The target is a DUF1330 domain-containing protein from Pseudomonadota, possibly just one domain of it.

Target sequence: MSTNSCQALVQLFLPVYGNDGKAFPRAMFDAVRDELTEEFGGATAFAHSPAVGAWEDDDGDVCRDDVILYEVMADTLDREWWQGYRKTLEARFEQEEILLRATAVERL

Starting nanobody, numbered sequentially along the chain: QVQLQESGGGLVQAGGSLRLSCAASGYTVSDYETGWYRQAPGKEREFVAAIVNEGKTYYADSVKGRFTISRDNAKNTVYLQMNSLKPEDTAVYYCAASSLGSPFDDYWGQGTQVTVSS

Folding the sequences together gives this model.
Amino acid sequence: MSTNSCQALVQLFLPVYGNDGKAFPRAMFDAVRDELTEEFGGATAFAHSPAVGAWEDDDGDVCRDDVILYEVMADTLDREWWQGYRKTLEARFEQEEILLRATAVERL
Amino acid sequence: QVQLQESGGGLVQAGGSLRLSCAASGYTVSDYETGWYRQAPGKEREFVAAIVNEGKTYYADSVKGRFTISRDNAKNTVYLQMNSLKPEDTAVYYCAASSLGSPFDDYWGQGTQVTVSS
């Protein structure tokens, strides 16, 4: 029962804004969605604006912490693939660390 | 206010070439991201290529090396040069413009049909 019902929900968080405060081009987010769709058969992207995501930095500028959340249901969690993909995205989005987490889920 | 008009679609043999045009009004193409998307019957719309305000270009892996996006600021027009066309490139091609401060607010053209015969 449990082995037939166990899947992974993988959540990938990408910043909307780069270190210079400018939004990344839509094309970059569309490419990620399409790459995940090709690999896993589907991906859902959400715009997310945390309540504490906007704050001033030391210079008084507003920091934008808006993120795009991608959700992928995977039958099995390929950790090597996801770690490689995360490194690719860290380079592409010029980030030192991109949040990637997986949760075991049961399909009802 | 913002309007995008695609042109240049049609029927072409596999291996052939076609150039799509996106004439823009109501915005300046050098100030926006402008891109091409395509939708084949029964499939979701997918990203093809984009050019951003500073001129950098982005391509889907499936078209890299075959398609080239460019713009003519004097004509306020963005082009998609499509070479080495394959039947798999058959789709309705849409031009879209996106605001730099809001990447999910966008404007779309009506689309132009590209059909690649084998």
């Amino acid at each position: 029962m449990s082995t037939n019902s166990c899947q992974a929900l993988v959540q990938l968080f990408l910043p909307v804004y780069g270190n210079d405060g400018k939004a990344f081009p839509r094309a970059m987010f569309d490419a990620v969605r399409d790459e995940l769709t090709e690999e896993f058969g589907g991906a859902t992207a959400f715009a997310h604006s945390p309540a504490v995501g906007a704050w001033e930095d030391d210079d008084g500028d507003v920091c934008r912490d808006d993120v795009i959340l991608y959700e992928v249901m995977a039958d099995t969690l390929d950790r090597e693939w996801w770690q490689g993909y995360r490194k690719t995205l860290e380079a592409r989005f010029e980030q030192e660390e991109i949040l990637l987490r997986a949760t075991a889920v049961e399909r009802l | 206010q913002v309007q995008l008009q695609e042109s240049g679609g049609g029927l072409v043999q596999a291996g052939g070439s076609l150039r799509l045009s996106c004439a823009a009004s109501g915005y300046t193409v050098s100030d926006y991201e402008t891109g091409w998307y395509r939708q084949a019957p029964g499939k979701e719309r997918e990203f093809v290529a984009a050019i951003v305000n500073e001129g950098k270009t982005y391509y889907a892996d499936s078209v890299k090396g075959r398609f080239t996006i460019s713009r003519d600021n004097a004509k306020n027009t963005v082009y998609l040069q499509m070479n080495s066309l394959k039947p798999e490139d058959t789709a309705v091609y849409y031009c879209a413009a996106s605001s730099l401060g809001s990447p999910f607010d966008d404007y779309w053209g009506q689309g132009t049909q590209v059909t690649v015969s084998s």

Every structure and every change in binding here comes from computation, not measurement.

What happens when the nanobody takes Ser98Tyr and Phe104Tyr in CDR3? Ser98 grazes the target's Arg26, and Phe104 rests against the target's Ile68. The pair is computed to be about neutral, so the starting design remains the template, the best so far. Tyr98 leans on Arg26, while Tyr104 trades Ile68 for the target's Ala47. Contacts seem to be rearranged with no net gain.

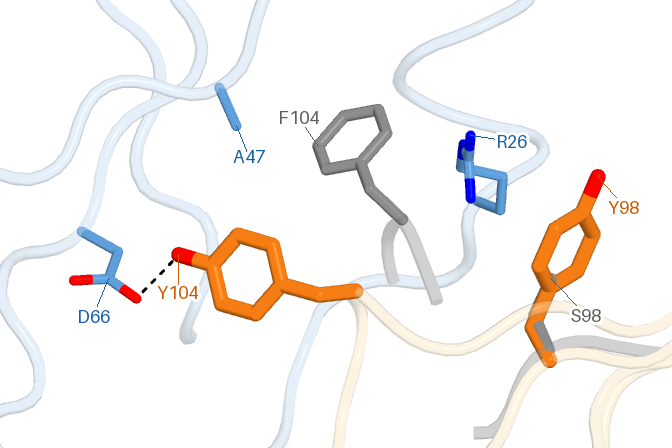
Ser98Tyr and Phe104Tyr with the target's Arg26, Ala47 and Asp66; in close-ups, old side chains are gray, new ones orange and target residues blue. Here and below, any dashes link polar atoms that lie close in one sampled model; the text follows the consensus of the predictions, so the two can differ.

How about Asn53Ser in CDR2 with Gly101Glu in CDR3? Asn53 has no stable partner, and Gly101 only brushes the target's Tyr17. This mutant is computed to be favorable and becomes the template. Glu101 makes a backbone hydrogen bond with Tyr17 and a salt bridge with the target's Arg64, while Ser53 stays unengaged. The new polar links are a plausible cause, although neither swap is tested alone.

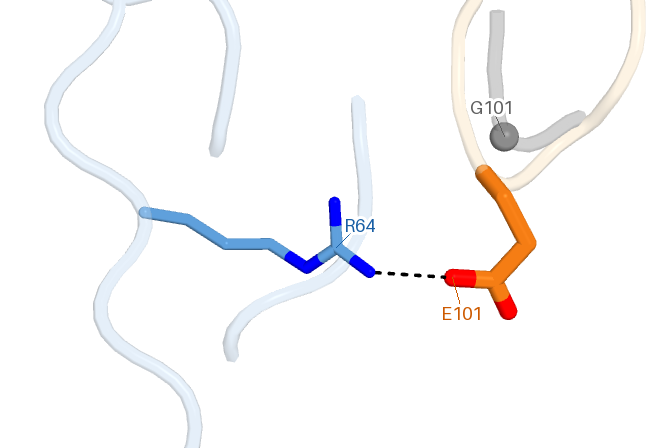
Gly101Glu with the target's Arg64.

What does Glu101Tyr do by itself? It replaces the residue just linked to the target's Tyr17 and Arg64. The swap is computed to be strongly unfavorable, and the template stands. No reliable binding pose emerges. A bulky, neutral ring cannot form the salt bridge and may also fit this stretch of loop poorly.

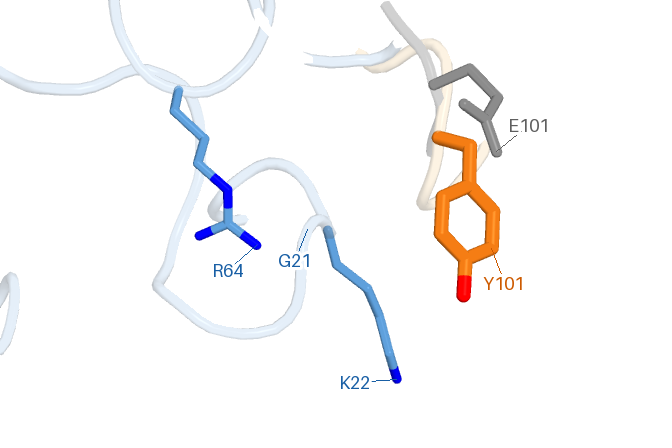
Glu101Tyr with the target's Gly21, Lys22 and Arg64.

Where do Ala50Val and Tyr58Phe take CDR2? Ala50 lightly touches the target's Ala27, and Tyr58 lies across the target's Pro25, Ala27 and Met28. Together they are computed to be highly unfavorable, and both are dropped. The nanobody cannot be placed with confidence. Valine may crowd Ala27, or the tyrosine hydroxyl may matter; this mutant cannot separate the two.

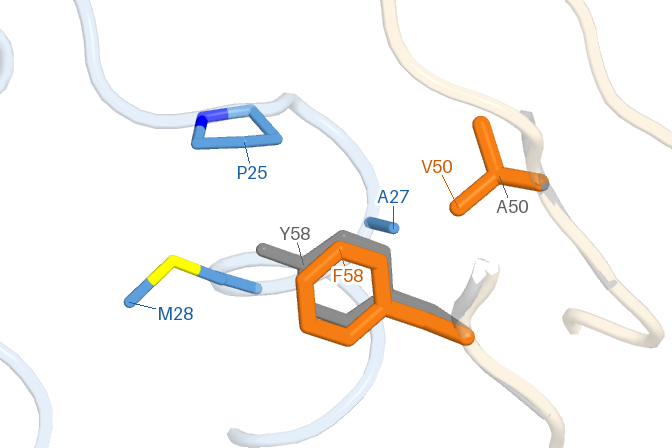
Ala50Val and Tyr58Phe with the target's Pro25, Ala27 and Met28.

What should we expect from Val52Thr with Tyr58His? Val52 sits against the target's Pro25, part of the patch Tyr58 covers. The combination is computed to be very unfavorable, leaving the template as it is. Again there is no trustworthy pose. Both swaps bring more polar side chains to a nonpolar surface, which probably suits it badly.

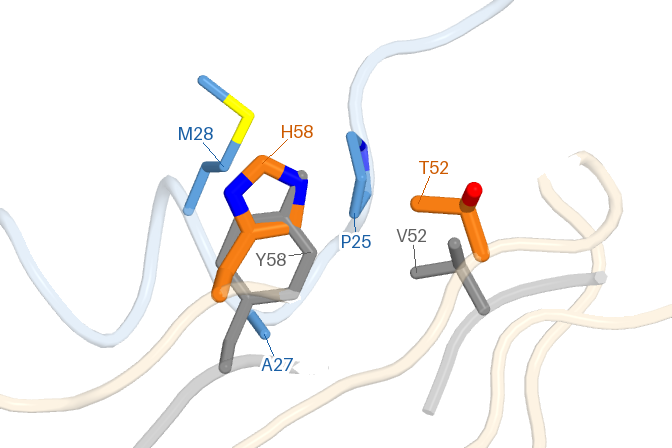
Val52Thr and Tyr58His with the target's Pro25, Ala27 and Met28.

How does the nanobody respond to Lys56Glu in CDR2 and Ser102Asn in CDR3? Neither old residue has a lasting contact with the target. These swaps are computed to be favorable, and both join the template. Glu56 remains unengaged, and Asn102 just reaches the target's Tyr17. Elsewhere, the nanobody's Arg45 gains a backbone hydrogen bond with the target's Arg33, and its Pro103 settles against the target's Arg26. The benefit may be indirect, through better seating, and cannot be assigned to either swap.

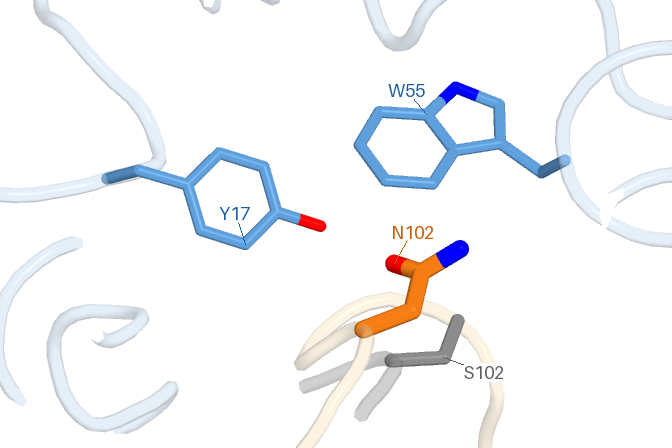
Ser102Asn with the target's Tyr17 and Trp55.

What follows from Ser98Thr and Glu101Asp? Ser98 skims the target's Arg26, and Glu101 holds its backbone hydrogen bond with the target's Tyr17, though the salt bridge is no longer evident. The mutant is computed to make little difference, so it is not adopted. Thr98 fits against Arg26 and Asp101 keeps the hydrogen bond, suggesting that a shorter acid can serve here.

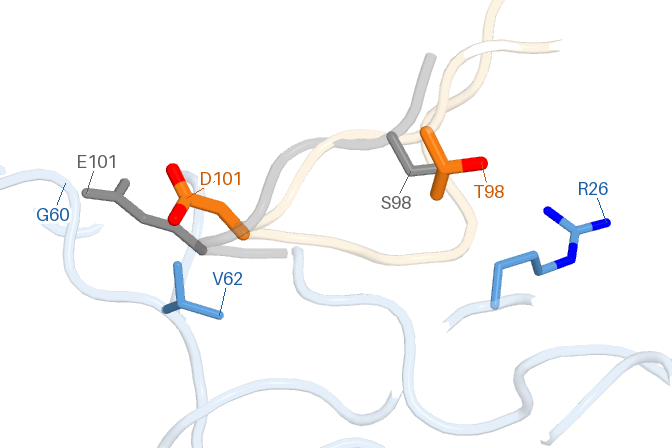
Ser98Thr and Glu101Asp with the target's Arg26, Gly60 and Val62.

What is the effect of Glu54Asp with Phe104Val? Glu54, in CDR2, has no regular partner, while Phe104 now nestles among the target's Val16, Arg26, Phe29 and Ile68. The pair is computed to be strongly unfavorable and is set aside. Neither new residue holds a contact, and the pose shifts. The nanobody's Arg45 and Glu101 lose their hydrogen bonds, and its Pro103 leaves the target's Val16. Valine is probably too short to fill the ring's place, though Glu54Asp could contribute.

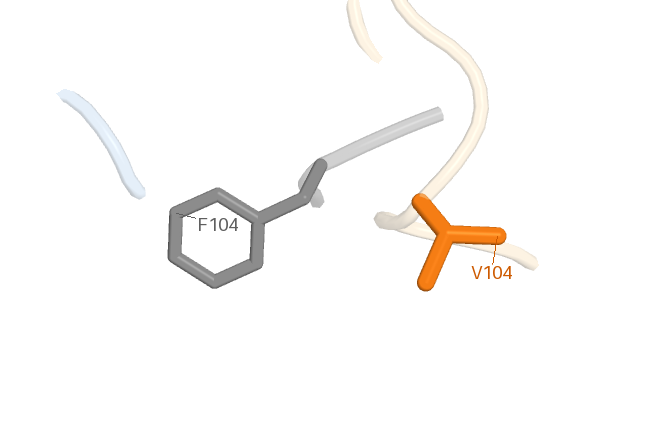
Phe104Val, with the old nanobody overlaid on the new pose.

And if Glu101Tyr comes with Phe104Tyr? Glu101 bonds through the backbone to the target's Tyr17, and Phe104 occupies that largely nonpolar cluster. This mutant is computed to be very unfavorable, and the template is kept. It yields no dependable pose. Glu101Tyr did the same alone on an earlier template, so it may be enough to explain the loss.

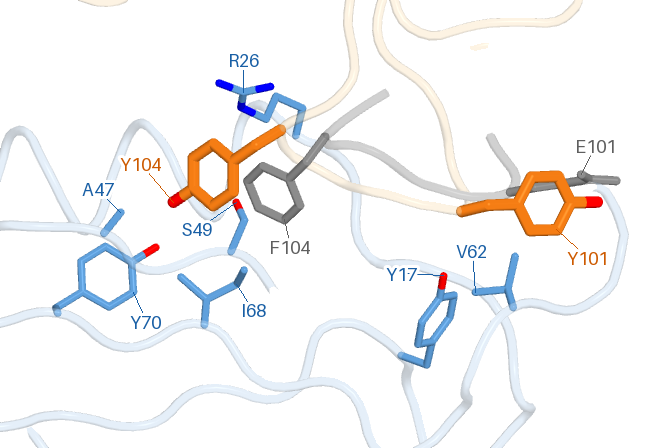
Glu101Tyr and Phe104Tyr with target residues including Tyr17, Arg26 and Ile68.

How does Tyr58Val fare alone? The tyrosine spans the target's Pro25, Ala27 and Met28. The swap is computed to be unfavorable and is not kept. Val58 makes no steady contact. Being nonpolar is apparently not enough, since the side chain also needs the reach to cover this patch.

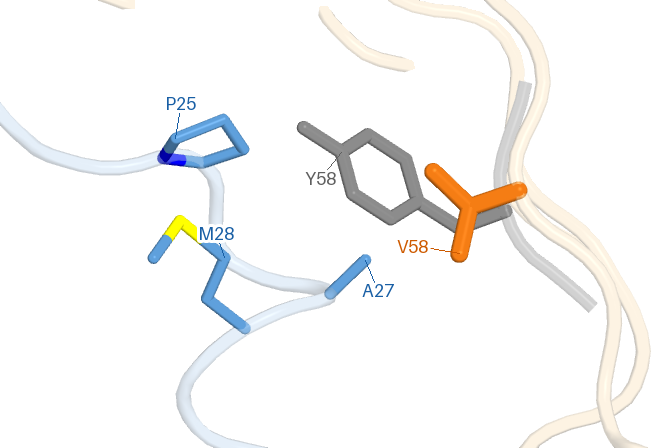
Tyr58Val with the target's Pro25, Ala27 and Met28.

What about Phe104Thr alone? The ring it replaces touches the target's Val16, Arg26, Phe29 and Ile68. The change is computed to be highly unfavorable, so Phe104 stays. Thr104 finds no partner, the pose moves, and the same neighboring contacts vanish as with valine. The nanobody's Asp61 also ends up near the target's Glu35, a like charge. This single swap suggests that the large ring anchors the whole arrangement.

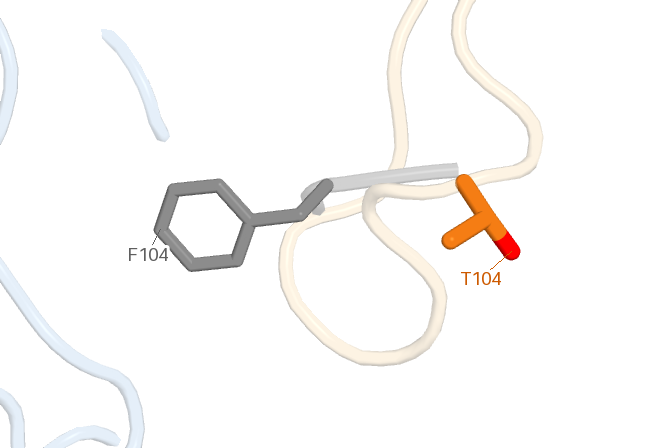
Phe104Thr, with the old nanobody overlaid on the new pose.

What comes of Tyr58His with Pro103Arg? Tyr58 covers the target's Pro25, Ala27 and Met28. Pro103 fits against the target's Val16, Ala23 and Arg26, with a backbone hydrogen bond to Arg26. The mutant is computed to be strongly unfavorable and is discarded. His58 keeps the tyrosine's partners, but Arg103 only grazes the target's Val16, Phe24, Arg26 and Phe29. The nanobody's Arg45 and Glu101 lose their hydrogen bonds, and its Phe104 leaves Val16. Replacing a rigid proline with a flexible positive chain beside Arg26 seems the likelier cause, though histidine is not cleared.

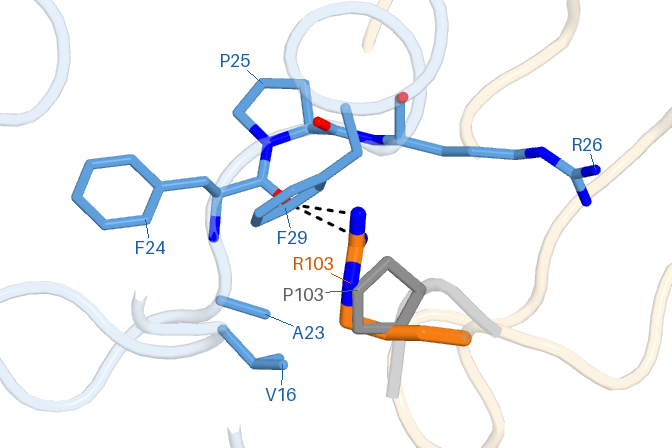
Pro103Arg with the target's Val16, Ala23, Phe24, Pro25, Arg26 and Phe29.

How do Ala50Lys and Tyr58Phe play out? Ala50 just meets the target's Ala27, within the patch under Tyr58. They are computed to be very unfavorable, and neither is retained. No convincing pose is found. Lysine may be too long and charged for this spot, but both mutants that enlarge position 50 also carry Tyr58Phe, so the cause stays open.

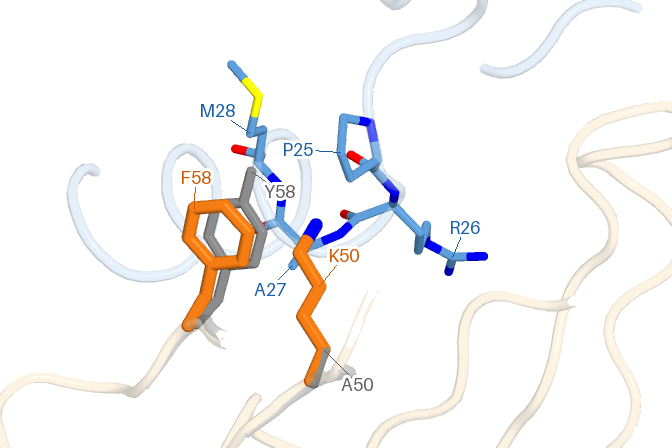
Ala50Lys and Tyr58Phe with the target's Pro25, Arg26, Ala27 and Met28.

What happens with Val52Ala and Glu101Arg? Val52 presses on the target's Pro25, and Glu101 has its backbone bond with the target's Tyr17. This pair is computed to be highly unfavorable, and the template is unchanged. Ala52 loses Pro25 and the nanobody's Phe104 loses the target's Val16, although Arg101 preserves the hydrogen bond. Lost packing, the reversed charge, or both could be responsible.

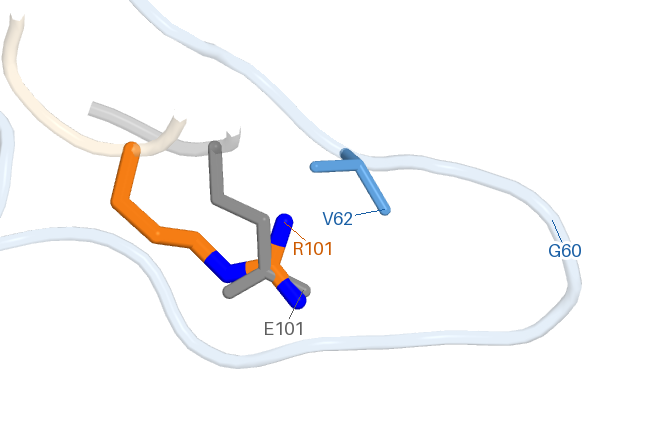
Glu101Arg with the target's Gly60 and Val62.

Where do Glu101Asn and Pro103Val lead? Glu101 links to the target's Tyr17, while Pro103 sits against the target's Val16, Ala23 and Arg26. The result is computed to be strongly unfavorable, and both swaps are left behind. The pose becomes uncertain. Removing the acid and the proline's backbone constraint together may unsettle CDR3.

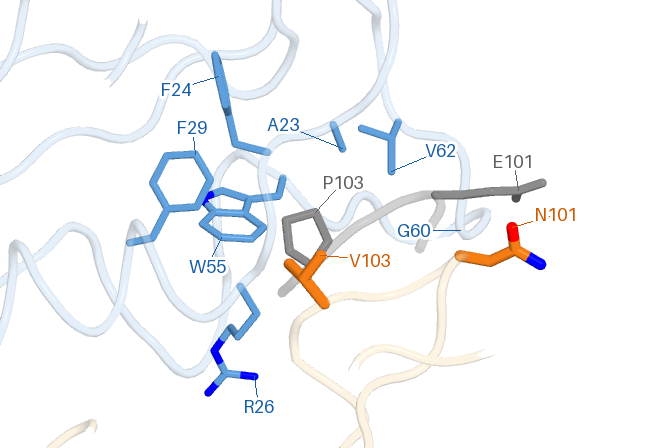
Glu101Asn and Pro103Val with target residues including Ala23, Phe24, Arg26 and Phe29.

What does Gly55Ser do in CDR2? The glycine has no steady contact with the target. The swap is computed to be favorable and enters the template. Ser55 has no partner either, and the nanobody's Phe104 even gives up the target's Val16, so the contacts do not explain the gain. Serine might restrict the loop helpfully, but that is conjecture.

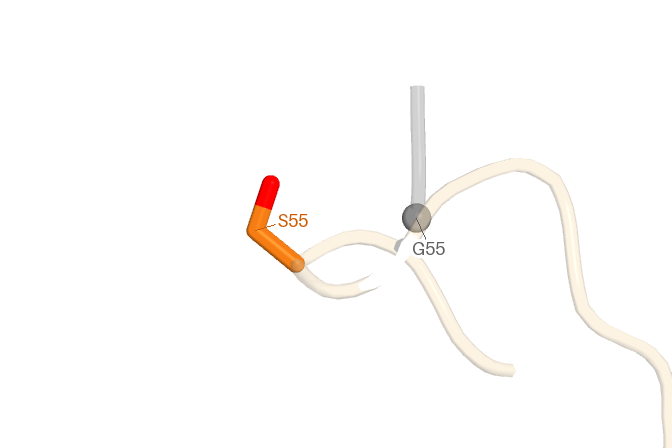
Gly55Ser, with the old nanobody overlaid on the new pose.

That mutant is the best overall, carrying Asn53Ser, Gly55Ser, Lys56Glu, Gly101Glu and Ser102Asn. It is computed to be far more favorable than the start, with moderate confidence in the modelled interface.

Final nanobody: QVQLQESGGGLVQAGGSLRLSCAASGYTVSDYETGWYRQAPGKEREFVAAIVSESETYYADSVKGRFTISRDNAKNTVYLQMNSLKPEDTAVYYCAASSLENPFDDYWGQGTQVTVSS

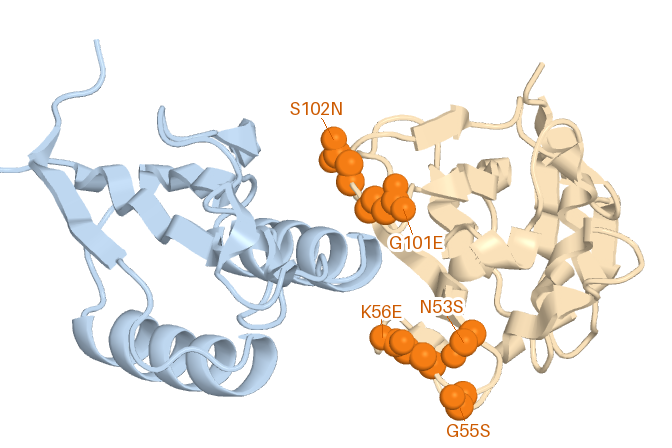
The final complex, with the target pale blue, the nanobody pale orange and side chains that differ from the start as orange spheres.

So what does this target want? The predictions favor a nanobody that grips the stretch from the target's Pro25 to Asp34. In CDR3, they favor a large ring, Phe104, against the target's Arg26, Phe29 and Ile68, a proline at 103, and an acid at 101 beside the target's Tyr17. In CDR2, they favor Tyr58 and nonpolar Val52 over the patch around the target's Pro25, and tentatively a small residue at 50. Position 98 seems tolerant.

Other modelled contacts are never varied. The nanobody's Glu33 hydrogen-bonds to the backbone of the target's Arg26 and Ala27, and its Asp106 forms a salt bridge with Arg26. Its framework Tyr37 hydrogen-bonds to the target's Asp30, and its Phe47 rests on the target's Ala27 and Asp30.

Single swaps argue against valine at 58, threonine at 104 and tyrosine at 101. Paired swaps warn, less firmly, against positive charges at 50, 101 and 103, and against a smaller or more polar residue at 52. The predicted gains all come from positions that start with little or no contact, while the established packing residues stay in place.